# Nanobody design against a Mesorhizobium Rap1a domain protein

The target is a Rap1a immunity protein domain-containing protein from Mesorhizobium.

Target sequence: MKSFLISLLISTSFATGVHADTDMGRIKFTVAMLADVPILGDTCSVPAEKKAAASAMLYGIIEVHPDFAYIIDEVQAERLARPLTQKQETTYCPVLIRFLDSVLH

Starting nanobody, numbered sequentially along the chain: QVQLQESGGGLVQAGGSLRLSCAASGSNVRLNVMGWYRQAPGKLRELVAAITRSGRIFYADSVKGRFTISRDNAKNTVYLQMNSLKAEDTAVYYCNALSVSETGYPFYWGQGTQVTVSS

Folding the sequences together gives this model.
Amino acid sequence: MKSFLISLLISTSFATGVHADTDMGRIKFTVAMLADVPILGDTCSVPAEKKAAASAMLYGIIEVHPDFAYIIDEVQAERLARPLTQKQETTYCPVLIRFLDSVLH
Amino acid sequence: QVQLQESGGGLVQAGGSLRLSCAASGSNVRLNVMGWYRQAPGKLRELVAAITRSGRIFYADSVKGRFTISRDNAKNTVYLQMNSLKAEDTAVYYCNALSVSETGYPFYWGQGTQVTVSS
Repeated sequence: MKSFLISLLISTSFATGVHADTDMGRIKFTVAMLADVPILGDTCSVPAEKKAAASAMLYGIIEVHPDFAYIIDEVQAERLARPLTQKQETTYCPVLIRFLDSVLH
Repeated sequence: QVQLQESGGGLVQAGGSLRLSCAASGSNVRLNVMGWYRQAPGKLRELVAAITRSGRIFYADSVKGRFTISRDNAKNTVYLQMNSLKAEDTAVYYCNALSVSETGYPFYWGQGTQVTVSS
């Protein structure tokens, strides 16, 4: 996979996690995590009001950064082409939920 | 910096209507998403409705068909028309705004306005 999907790296990588190297990189990561919500929100039992809030935030960011829209396409295409296994869901869903709790407050 | 001021809350009988307004003032910052959250006693704060600067709208399922969000970009003001109010709509309603920049996406919150729906 030539894509460096940030959400995939988070779900499978334990490596440094300590590198928040740029503000723009953090915004791209936020877009990638929010883009997972339409695909995995129900699977991860994300409440409907948080799904709506996540979508509002995602499209609010994309209106300012339309050049980040490719991240949505890449994340969602990857999830549809290679769905998470049940074991991967068990690991990833708490991460997605904690992320949403941190950014939607 | 940015200050959000809600108005329009109050006491209303079930089946009635209220219109909330929220005006933003302060620094010249674009408010890319504006919206309304609510918090009832003993419950977590939850989204009610949000609207982007371009007019894309999101509603909580519990209010779809009864509430209408709109905004006036020139006045930096968001509105919530609440029709067919129910006792379960009783809450403090908070205006919320998200600004997006090259360095982040700060949120701003109003002080809240009480909406009480009597049966």

All structures and effects here are computed predictions, not measurements.

## 1. Glu102 to Arg

The first mutant changes the binder's Glu102, a CDR3 residue lying against the target's Met24, to Arg. The predicted effect is strongly negative, and the starting nanobody remains the working design. No reliable binding pose emerges, so there are no contacts to show whether the reversed charge or the longer side chain matters.

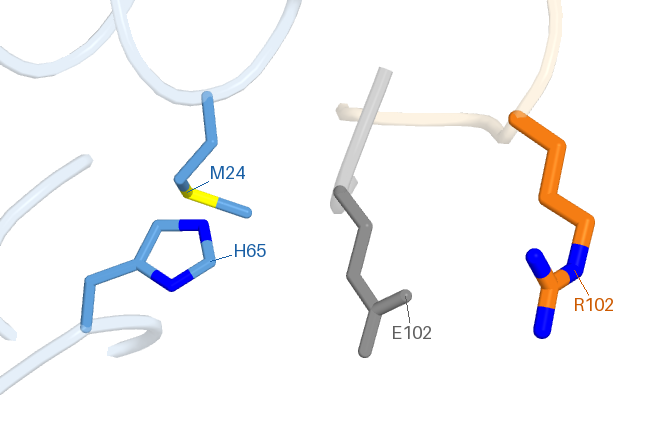
Glu102 to Arg near target Met24 and His65, with the mutant overlaid on the starting pose, the old side chain gray, the new one orange and target residues blue. The close-ups each come from a single predicted structure, whose polar contacts are dashed; the discussion ignores those that don't recur across predictions.

## 2. Thr103 to Ala

The binder's Thr103, in CDR3, packs against target Asp23 and forms a backbone hydrogen bond with target Arg26. Changing it to Ala has a negative predicted effect, and Thr stays. The hydrogen bond survives and the binder's Phe107 gains a contact with target Val103, but the Asp23 contact disappears, probably because Ala is too short.

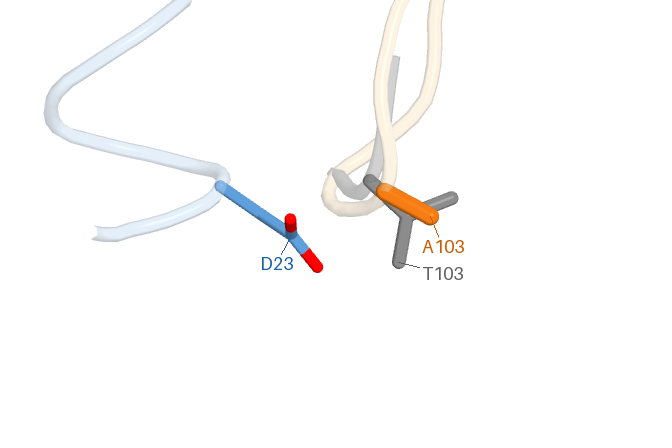
Thr103 to Ala beside target Asp23.

## 3. Tyr105 to Gly

This mutant removes the side chain of the binder's Tyr105, in CDR3, which contacts target Ile27, Thr30 and Met57 and hydrogen-bonds to Thr30. The predicted effect is negative and large, so the edit is dropped. The mutant has no dependable pose. Gly probably leaves a mostly nonpolar patch uncovered and may also loosen the loop.

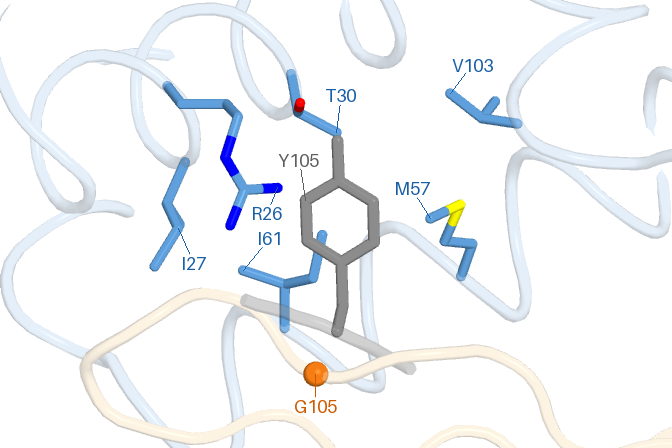
Tyr105 to Gly among target Arg26, Ile27, Thr30, Met57, Ile61 and Val103.

## 4. Asn32 to Asp and Tyr105 to Trp

The binder's Asn32, in CDR1 against target Val64, becomes Asp, while Tyr105, on target Ile27, Thr30 and Met57, becomes Trp. Together they have a positive predicted effect, and this mutant becomes the working design.

Asp32 still touches Val64. Trp105 keeps all three packing partners and adds target Arg26, although the Thr30 hydrogen bond goes and the binder's Phe107 leaves target Met57. Broader nonpolar coverage may help, but neither edit can be credited separately.

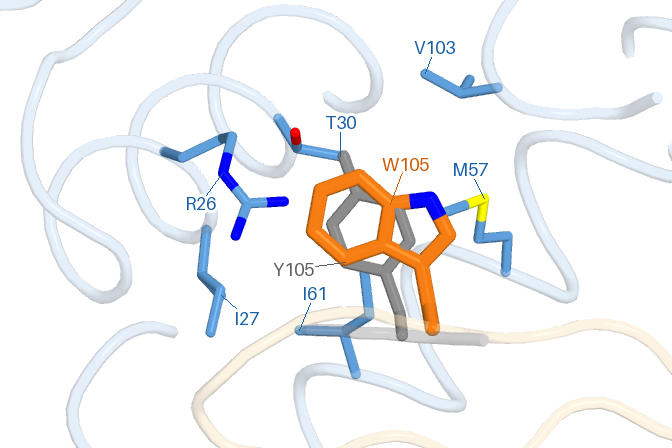
Tyr105 to Trp among target Arg26, Ile27, Thr30, Met57, Ile61 and Val103.

## 5. Glu102 to Arg alongside Asp32 and Trp105

In this working design, the binder's Glu102 only grazes target Asp23, Met24 and Ile27. Changing it to Arg is predicted to be neutral, and Glu is retained. Arg brushes Asp23 and Ile27. Such marginal contact may explain the tolerance, and the contrast with mutant 1 shows that an edit's effect can depend on the rest of the binder.

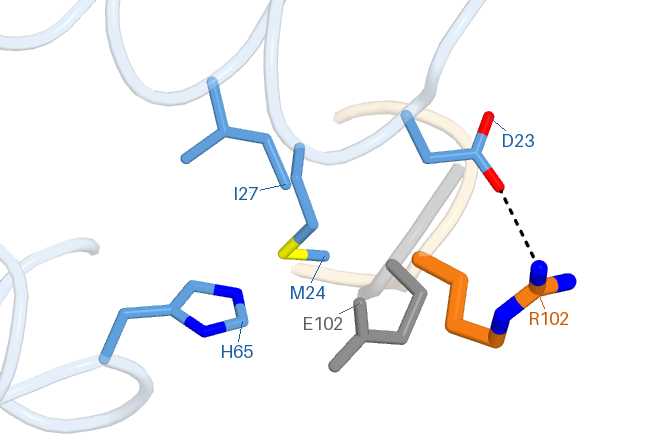
Glu102 to Arg near target Asp23, Met24, Ile27 and His65.

## 6. Thr103 to Ala alongside Asp32 and Trp105

The binder's Thr103 still rests on target Asp23 and makes its backbone hydrogen bond with target Arg26. With Ala in its place, the predicted effect is again negative, and the edit is set aside. Ala only skims both residues, while the binder's Glu102 settles against target Met24. Thr's branched side chain seems to help seat this stretch of CDR3.

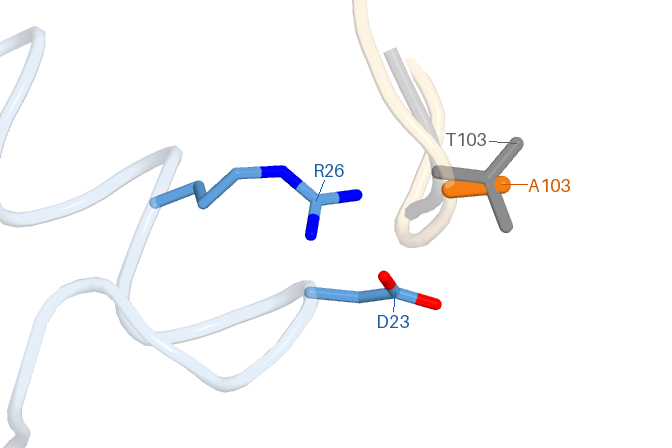
Thr103 to Ala beside target Asp23 and Arg26.

## 7. Val100 to Ala

The binder's Val100, in CDR3, sits against the nonpolar target residues Ile61 and Val64. Shortening it to Ala has a large negative predicted effect, so Val stays. The nanobody adopts a different pose, with Ala100 against target Tyr59. Val's two methyl groups probably help fix the binder's placement on this helix.

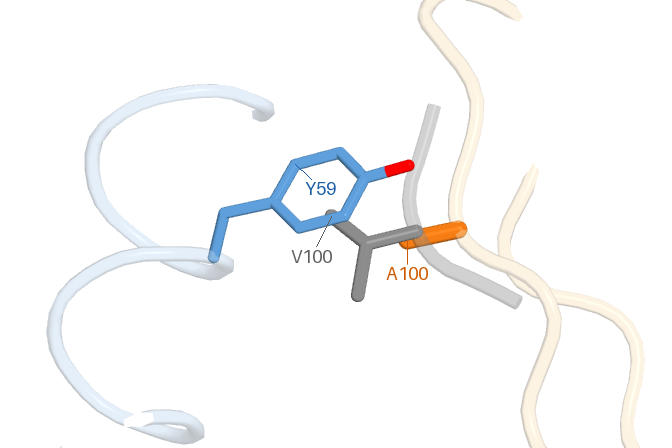
Val100 to Ala near target Tyr59, with the working design overlaid on the mutant's pose.

## 8. Phe58 to Ser and Glu102 to Arg

The binder's Phe58, in CDR2, covers target Ser55, Ala56 and Tyr59. It becomes Ser, and Glu102, in light contact with target Asp23, Met24 and Ile27, becomes Arg. The predicted effect is sharply negative, and neither edit is kept. No convincing pose is found. Because Arg102 alone is neutral in this design, the lost aromatic ring is the likelier cause, though Ser58 is not tested by itself.

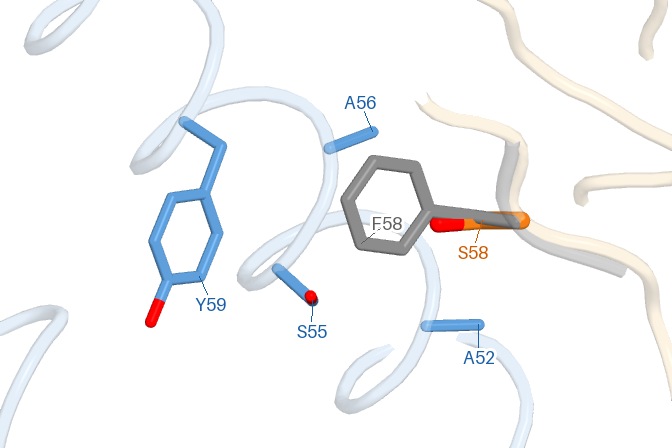
Phe58 to Ser facing target Ala52, Ser55, Ala56 and Tyr59.

## 9. Phe58 to Met and Gly104 to Thr

Here the binder's Phe58, on target Ser55, Ala56 and Tyr59, becomes Met. Its Gly104, a CDR3 residue with no consistent target contact, becomes Thr. The pair has a strongly negative predicted effect and is discarded. Again the complex cannot be placed with confidence. Flexible Met may be a poor substitute for a flat ring, or Thr may prevent a backbone turn that Gly allows. This mutant cannot separate the two.

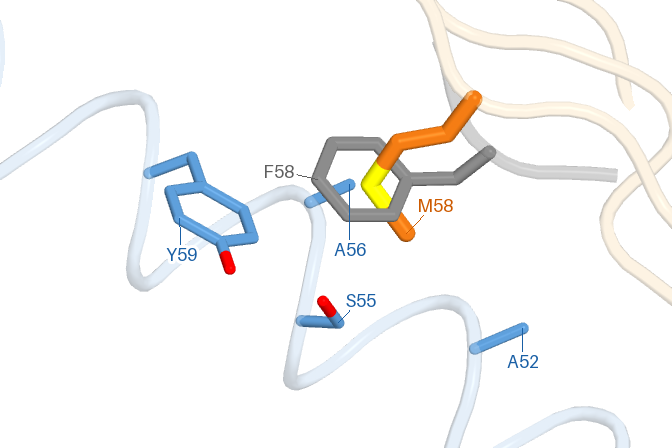
Phe58 to Met facing target Ala52, Ser55, Ala56 and Tyr59.

## 10. Phe107 to His

The binder's Phe107, in CDR3, now lies against His105 at the end of the target chain. Replacing it with His has a positive predicted effect, and the edit enters the working design. His107 hydrogen-bonds to the backbone of target Val103, which the binder's Trp105 now also touches. The likely advantage is that His keeps a flat ring while offering nitrogens to the backbone at the end of a helix.

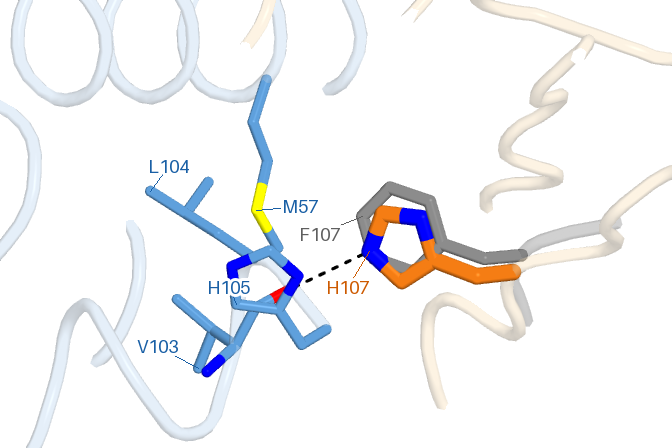
Phe107 to His near target Met57, Val103, Leu104 and His105.

## 11. Val33 to Ile

The binder's Val33, in CDR1, packs against target Ala56. Ile adds just one carbon, yet the predicted effect is strongly negative and Val is retained. Ile33 touches target Met57 and Gly60 instead of Ala56. The helix is probably too close here to accept extra bulk without disturbing the fit.

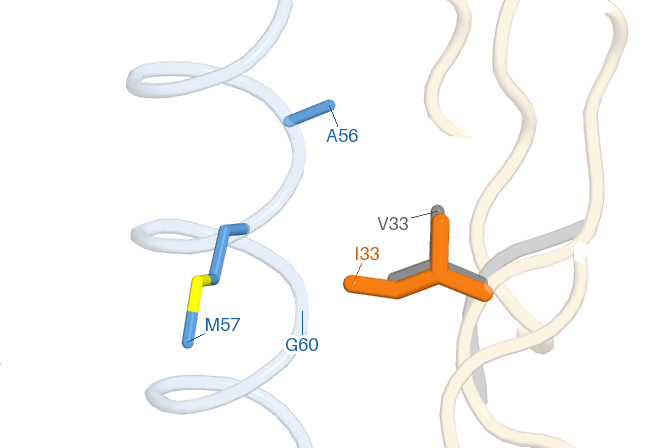
Val33 to Ile against target Ala56, Met57 and Gly60.

## 12. Glu102 to Asp

This edit shortens the binder's Glu102, which lightly touches target Asp23, Met24 and Ile27, to Asp. The predicted effect is neutral, leaving the working design unchanged. Asp102 packs against Met24 with no evident benefit. As in mutant 5, this position appears to contribute little once Asp32 and Trp105 are present.

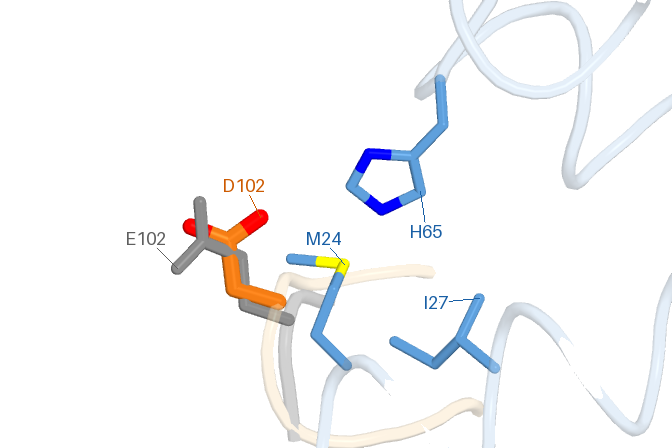
Glu102 to Asp near target Met24, Ile27 and His65.

## 13. Trp105 to Leu

The binder's Trp105 spans target Arg26, Ile27, Thr30, Met57 and Val103. For the smaller Leu, the predicted effect is positive, and this mutant takes over as the working design. Leu105 keeps Thr30 and Met57, gives up the others and reaches target Ile61. A branched aliphatic side chain may nest better between Met57 and Ile61, suggesting that fit matters more here than breadth of contact.

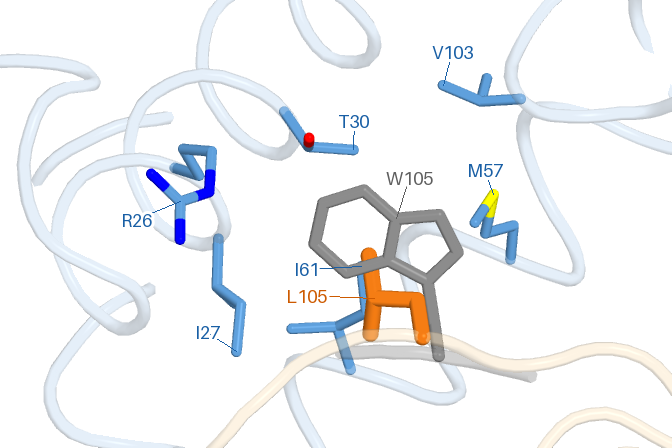
Trp105 to Leu among target Arg26, Ile27, Thr30, Met57, Ile61 and Val103.

## 14. Asp32 to Pro and Leu105 to Pro

Pro replaces both the binder's Asp32, on target Val64, and its Leu105, on target Thr30, Met57 and Ile61. The predicted effect is heavily negative, and both edits are dropped.

Pro32 touches target Gly60 as well as Val64, while Pro105 loses Thr30. The binder's framework Glu46 also parts from target Glu49. Proline restricts the backbone and could distort either loop, so the cause cannot be assigned to one edit.

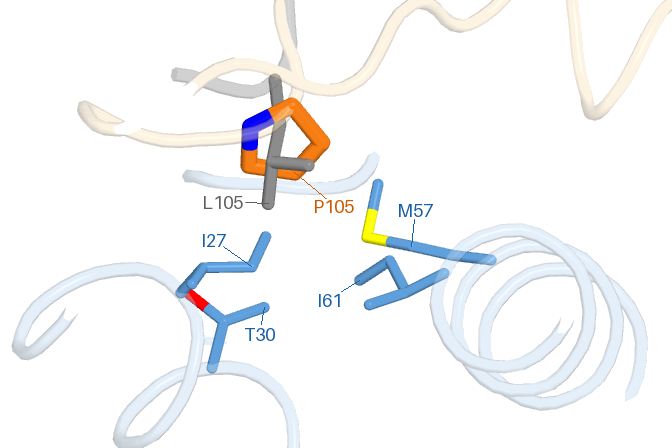
Leu105 to Pro among target Ile27, Thr30, Met57 and Ile61.

## 15. Val33 to Thr

The binder's Val33, against target Ala56, becomes the similarly shaped but polar Thr. This has a negative predicted effect, milder than that of Ile, and Val stays. Thr33 makes only glancing contact with Ala56 and target Gly60. A hydroxyl probably suits this nonpolar spot less well than a methyl, so both size and chemistry seem to count.

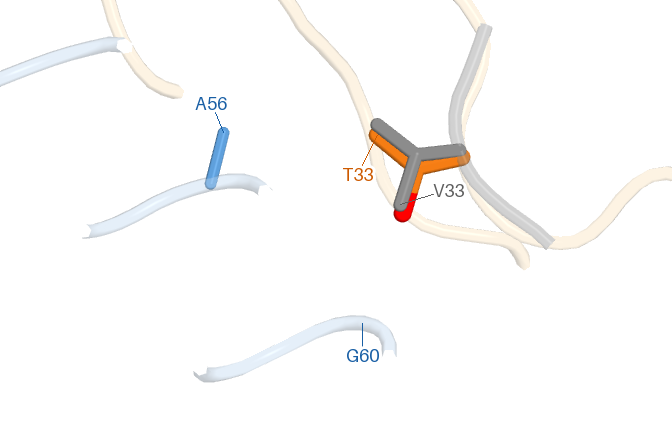
Val33 to Thr against target Ala56 and Gly60.

## 16. Val100 to Thr

The same exchange is made at the binder's Val100, which rests on target Ile61 and Val64. The predicted effect is negative by a wide margin, and the edit is not kept. Thr100 packs on target Gly60 and Ile61, hydrogen-bonds to the Gly60 backbone and forms a backbone hydrogen bond with target His65. It loses Val64, and the new bonds apparently do not make up for the nonpolar packing.

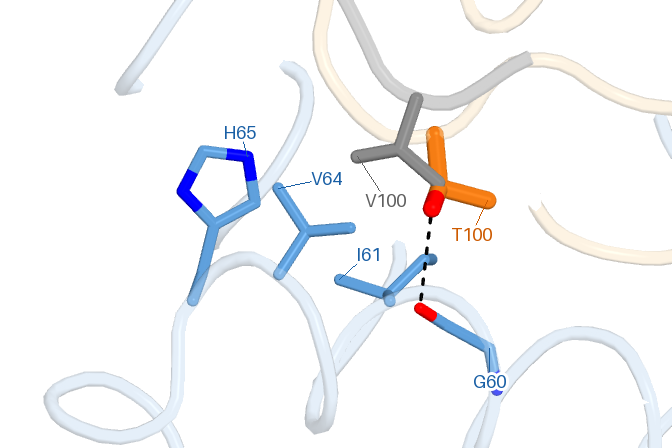
Val100 to Thr near target Gly60, Ile61, Val64 and His65.

## 17. Phe58 to Gln and Val100 to Ala

The binder's Phe58, on target Ser55, Ala56 and Tyr59, becomes Gln, and its Val100, on target Ile61 and Val64, becomes Ala. The combination has a large negative predicted effect and is not adopted.

Gln58 loses Tyr59, keeps Ser55 and Ala56, adds target Ala52 and hydrogen-bonds to Ser55. Ala100 retains both partners and gains a backbone hydrogen bond with target His65, while the binder's Leu105 picks up target Ile27. Reduced nonpolar bulk may outweigh these gains, but Ala100 alone is very costly in mutant 7, so Gln58's share is unknown.

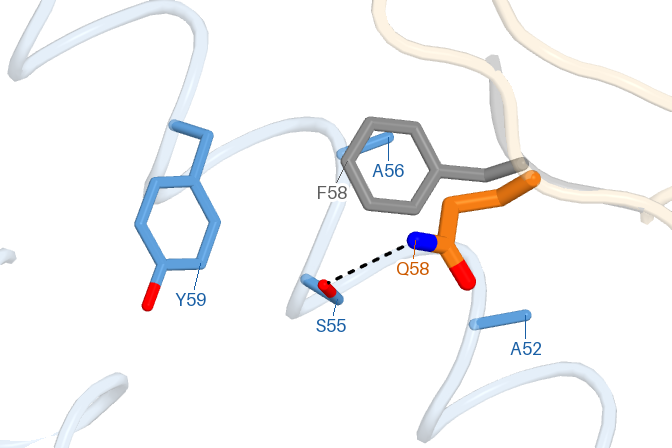
Phe58 to Gln facing target Ala52, Ser55, Ala56 and Tyr59.

## What the predictions favor

The best design is mutant 13, which differs from the start by Asn32 to Asp, Tyr105 to Leu and Phe107 to His. Its overall predicted effect is strongly positive, and its interface is modelled with confidence.

Final sequence: QVQLQESGGGLVQAGGSLRLSCAASGSNVRLDVMGWYRQAPGKLRELVAAITRSGRIFYADSVKGRFTISRDNAKNTVYLQMNSLKAEDTAVYYCNALSVSETGLPHYWGQGTQVTVSS

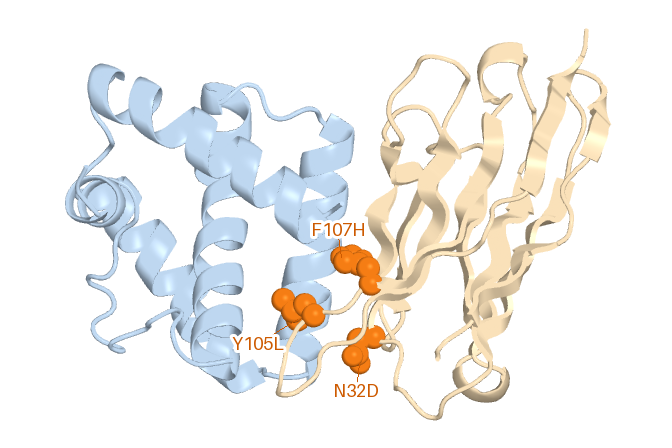
The final complex, with the target pale blue, the binder pale orange and the side chains that differ from the start as orange spheres.

The predictions favor closely fitted nonpolar side chains along the target helix from Ala52 to Val64. The binder's Val33 suits target Ala56, Val100 suits Ile61 and Val64, and Leu105 suits Thr30, Met57 and Ile61. Binder Phe58, over target Ser55, Ala56 and Tyr59, is worth keeping, although it is only ever changed alongside another edit.

Polar groups fit around this core. The binder's His107 is favored for its hydrogen bond to the target's Val103 backbone. Binder Thr103 is preferred to Ala in earlier designs, though it is not among the final design's main contacts. Asp32 has no demonstrated benefit of its own, and position 102 tolerates Arg or Asp only in the later designs tested.

Several contacts go untested. The binder's Thr52 and Ser54 hydrogen-bond to target Glu63, while its Leu47 packs on target Ala52 and Ala53, Arg56 on Tyr59, Leu98 on Met57 and Trp109 on His105. Binder Glu46 remains close to the like-charged target Glu49.

The predictions argue against enlarging binder position 33, shrinking position 100, making either polar, stripping the side chain from 105 or placing prolines at both 32 and 105. At the core of this interface, they favor a snug nonpolar fit over extra hydrogen bonds.